# Editing an antibody against a Streptomyces ABM domain-containing protein

Our target was an ABM domain-containing protein from Streptomyces: MPLPETNDAGRGSVMFVNRFTLSGSAEDFEAAFAGTAEFLCRRPGFRWHTLLVPAETGHRAAGTRPQYVNVAVWDDEASFRAALAHPNFPAHAAALRALSTSEPALYRHRQVRVAPDVPAPSGPGGWSV

We started from this antibody Fv, numbered sequentially along each chain: VH: QVQLQESGPGLVKPSETLSLTCTVSGFLSIFDSYHWVRQAPGKGLEWLGVIYVTGSTPYNTPFTSRLTISVDTSKNQFSLKLSSVTAADTAVYYCARLEYTYFDHWGQGTLVTVSS VL: EIVLTQSPDFQSVTPKEKVTITCRASQSVEKIFHWYQQKPDQSPKLLIKHATTLESGIPSRFSGSGSGTDFTLTINSLEAEDAATYYCQQSKSQLLTFGQGTKLEIK

Every structure and outcome here was computed, not measured.

## Round 1: heavy Y100->R

We began in CDR-H3, trading an aromatic ring for a positive charge. The starting design, our first template, could not be placed reliably on the target, so the tyrosine's partners were unknown. The variant was a drop, predicted to bind worse. Its placement was also uncertain, leaving no contacts to explain why.

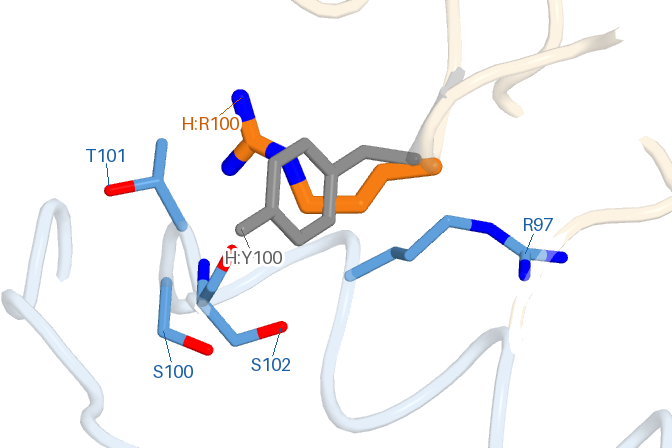
Heavy Y100->R near target R97, S100, T101 and S102, with the old binder laid onto the new pose, the old side chain gray, the new one orange and target residues blue. Dashes in these pictures mark polar contacts in a single prediction; the text goes by what most predictions agree on, which may be fewer bonds.

## Round 2: heavy T101->M

Next door, a threonine with unknown contacts became a longer methionine. When this edit was introduced, the modelled complex was weaker. The binding geometry stayed unresolved, so we could only guess that length was unwelcome.

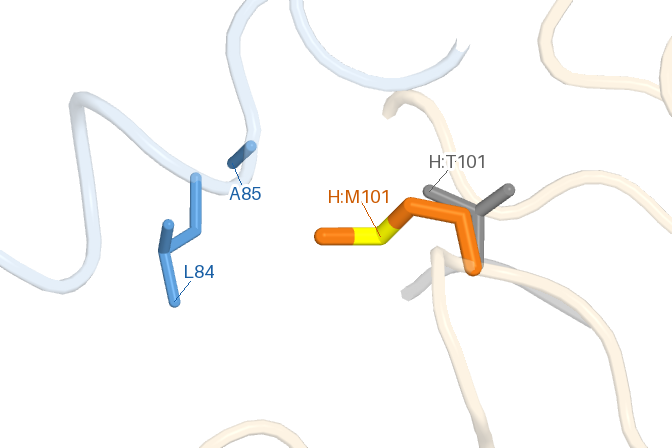
Heavy T101->M near target L84 and A85, with the old binder laid onto the new pose.

## Round 3: heavy S56->P

In CDR-H2, proline replaced a serine whose partners were likewise unknown. What happened to predicted binding? It went down. Proline restricts the backbone and may have strained the loop, though we had no dependable structure to check.

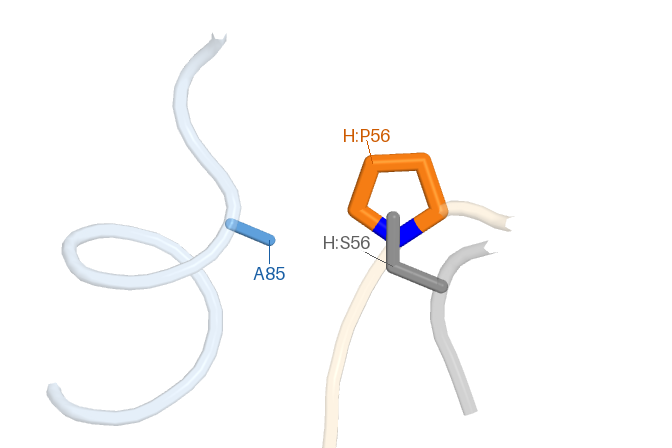
Heavy S56->P near target A85, with the old binder laid onto the new pose.

## Round 4: heavy I30->V

In CDR-H1, an isoleucine with no assignable contacts lost one methyl group. Predicted recognition of the target improved, and this variant became the template.

Now we had an interface to read. Heavy V30 made a backbone hydrogen bond to target R81 and rested against the target strand at P104, A105 and L106. Perhaps the smaller hydrophobic side chain let the loop settle closer.

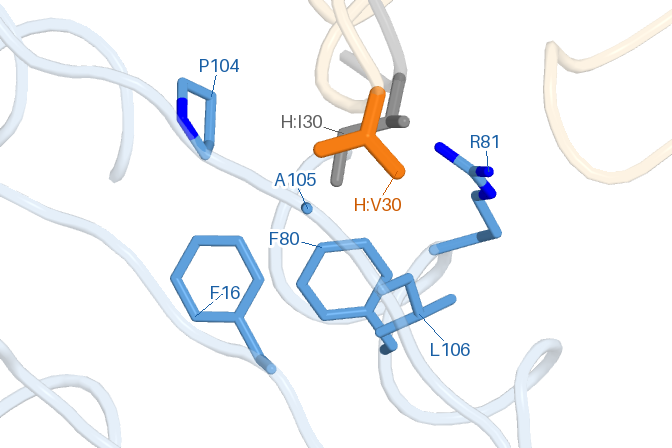
Heavy I30->V among target F16, F80, R81, P104, A105 and L106.

## Round 5: heavy F31->L

Leucine replaced the neighbouring phenylalanine, whose ring lay against target F16, F80, L84 and P104. Modelled in complex, the variant seemed a stronger binder, and it became the template, carrying heavy V30 along.

Leucine kept only target F16 and P104. So touching more residues was no guarantee of a better fit: this hydrophobic patch may have accommodated a compact side chain more easily than a rigid ring.

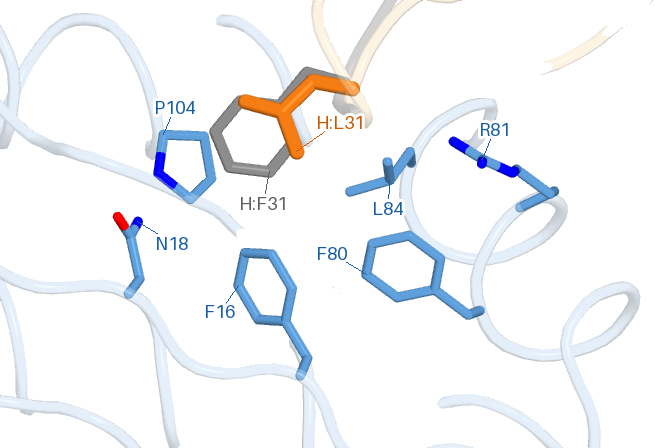
Heavy F31->L among target F16, F80, L84 and P104.

## Round 6: heavy Y100->M

Methionine replaced a tyrosine that, in this template, lay across target F89, P90 and A93 and hydrogen-bonded to target R97. This variant was a drop, predicted to bind far worse.

The antibody no longer had a reliable placement. Methionine, like arginine earlier, lacked both the ring and the hydroxyl, which suggested that this site needed tyrosine's mix of flat surface and polar tip.

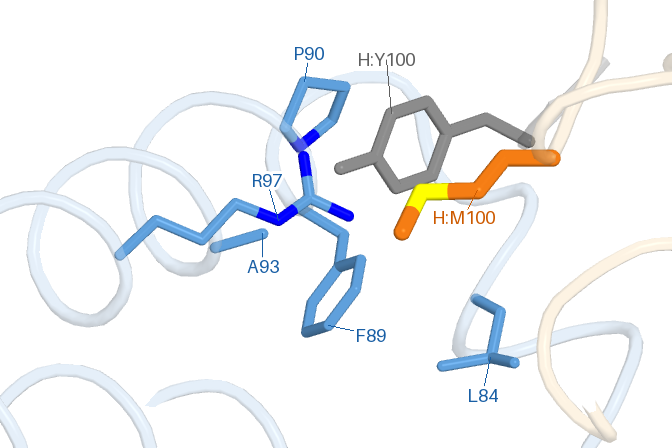
Heavy Y100->M beside target F89, P90, A93 and R97.

## Round 7: heavy Y52->H

This CDR-H2 tyrosine leaned on target R81. With histidine in its place, the computed complex was weaker, and the template stood.

Histidine still touched target R81 and added a hydrogen bond to it, while heavy L31 gained contact with target L84. Those gains did not explain the result. Possibly the broader tyrosine ring made a better surface for arginine.

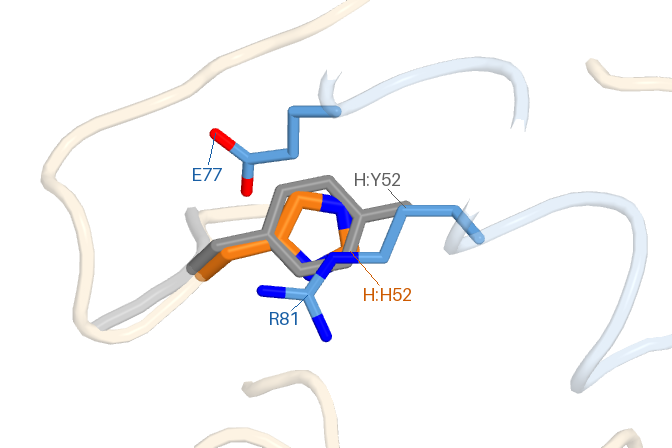
Heavy Y52->H beside target E77 and R81.

## Round 8: heavy L31->D

Aspartate replaced the leucine nestled against target F16 and P104. Predicted binding went down sharply, so leucine stayed.

The variant had no trustworthy docking. The likely cause was the cost of stripping water from a charge in a hydrophobic patch.

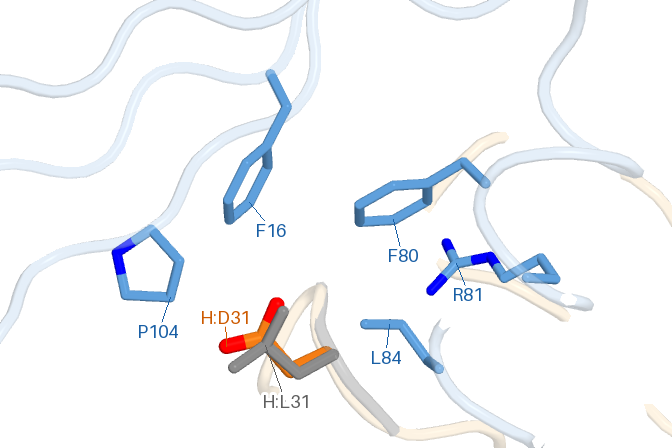
Heavy L31->D, laid onto the earlier design's pose, among target F16, F80, L84 and P104.

## Round 9: heavy V30->Q

Glutamine replaced the valine that touched target P104, A105 and L106 and bonded through its backbone to target R81. Predicted recognition was far poorer than in the template, which we kept.

No contacts could be assigned with confidence. Since even isoleucine had trailed valine, a longer, polar side chain probably suited neither the space nor its nonpolar lining.

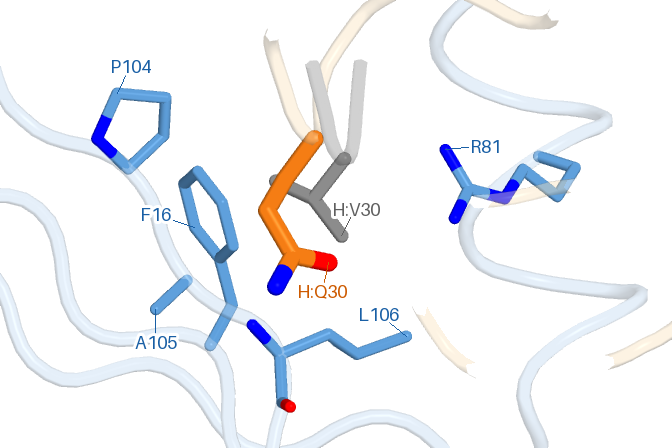
Heavy V30->Q among target R81, P104, A105 and L106.

## Round 10: light T52->S

Over in CDR-L2, serine replaced a threonine that made no lasting contact with the target. In the model, the variant seemed no different as a binder, and the template stayed. Serine also lacked a steady partner, so the missing methyl group presumably mattered little.

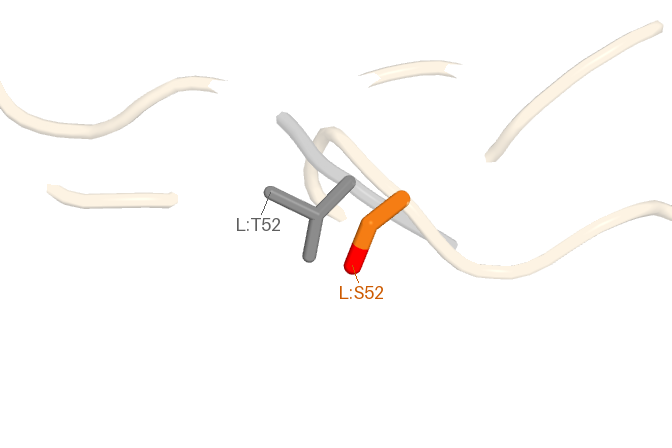
Light T52->S, with no target residue close enough to draw.

## Round 11: heavy E99->Q

This edit neutralised a CDR-H3 glutamate that formed a salt bridge with target R97. The prediction was no gain, no loss, and we kept glutamate.

Glutamine made no persistent target contact. The bridge apparently contributed little overall, as often happens when water competes for both charges.

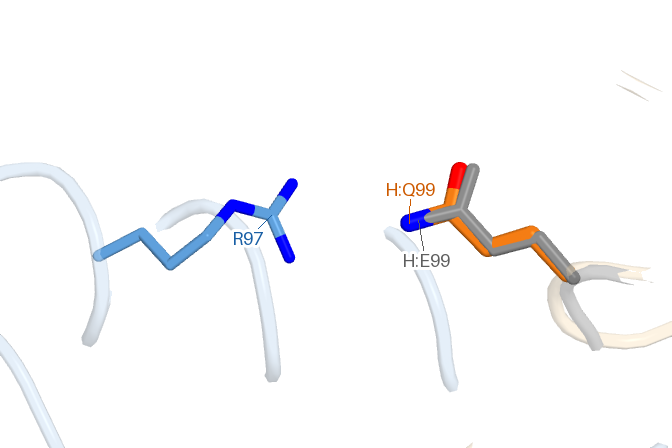
Heavy E99->Q beside target R97.

## Round 12: heavy S56->Y

Here a serine that only grazed target E77 became tyrosine. With this edit, the predicted complex was weaker, so serine remained.

The ring reached target E77, A78 and R81, while heavy E99 lost its salt bridge to target R97. The previous round made that loss an unlikely sole cause. The added bulk may instead have nudged the antibody out of its preferred fit.

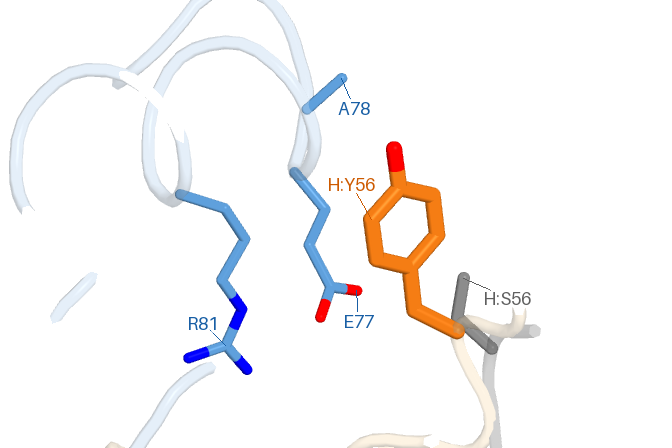
Heavy S56->Y beside target E77, A78 and R81.

## Round 13: heavy L31->M

The leucine touching target F16 and P104 now became methionine. Predicted binding stayed put, and so did the template.

Methionine kept both partners and added target L84 and F89. The cost of ordering its flexible chain may have offset the extra reach.

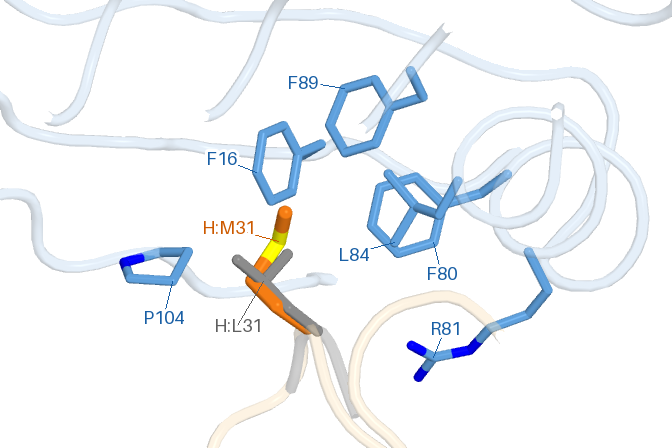
Heavy L31->M among target F16, L84, F89 and P104.

## Round 14: heavy T101->S

Serine replaced the threonine resting on target A85. Predicted recognition improved over the template, and the edit was kept.

Serine touched the same alanine, so the contacts gave no explanation. Together with the earlier methionine result, this suggested limited room against the target helix.

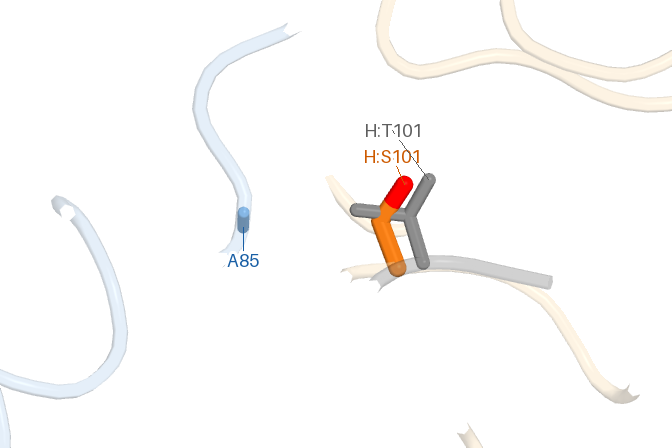
Heavy T101->S beside target A85.

## What the predictions favored

The best design carried heavy I30->V + F31->L + T101->S. It was predicted to bind far better than the start, with moderate confidence in its interface.

Its sequence was: VH: QVQLQESGPGLVKPSETLSLTCTVSGFLSVLDSYHWVRQAPGKGLEWLGVIYVTGSTPYNTPFTSRLTISVDTSKNQFSLKLSSVTAADTAVYYCARLEYSYFDHWGQGTLVTVSS VL: EIVLTQSPDFQSVTPKEKVTITCRASQSVEKIFHWYQQKPDQSPKLLIKHATTLESGIPSRFSGSGSGTDFTLTINSLEAEDAATYYCQQSKSQLLTFGQGTKLEIK

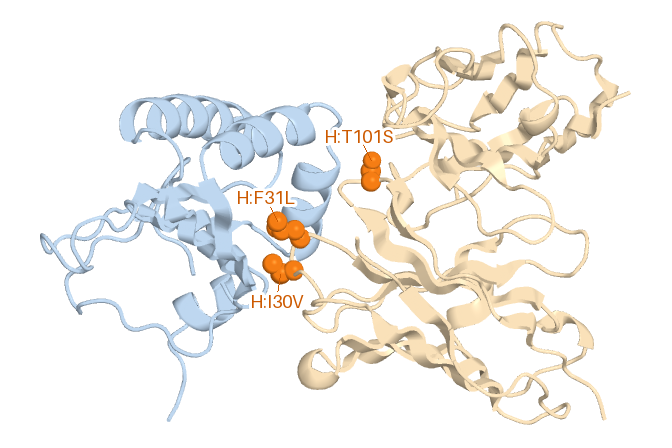
The whole final complex, with the target pale blue, the binder pale orange and the side chains from heavy I30->V + F31->L + T101->S as orange spheres.

So what did this target want? The predictions favored aliphatic side chains in CDR-H1: a small valine at heavy 30 against target P104, A105 and L106, and leucine or methionine at heavy 31 against target F16 and P104. They favored tyrosine at heavy 100, spanning target F89, P90, A93 and R97, tyrosine at heavy 52 against target R81, and little serines at heavy 56 and 101.

Other modelled contacts went untested. Heavy T54 hydrogen-bonded to target E77 and touched target L106, while light K31, I32 and H50 gathered around target P87, the histidine also reaching target P90.

Above all, the predictions warned against negative charge at heavy 31, a long polar side chain at heavy 30 and losing the tyrosine at heavy 100. Matching size and chemistry to each site was a better guide than collecting extra contacts.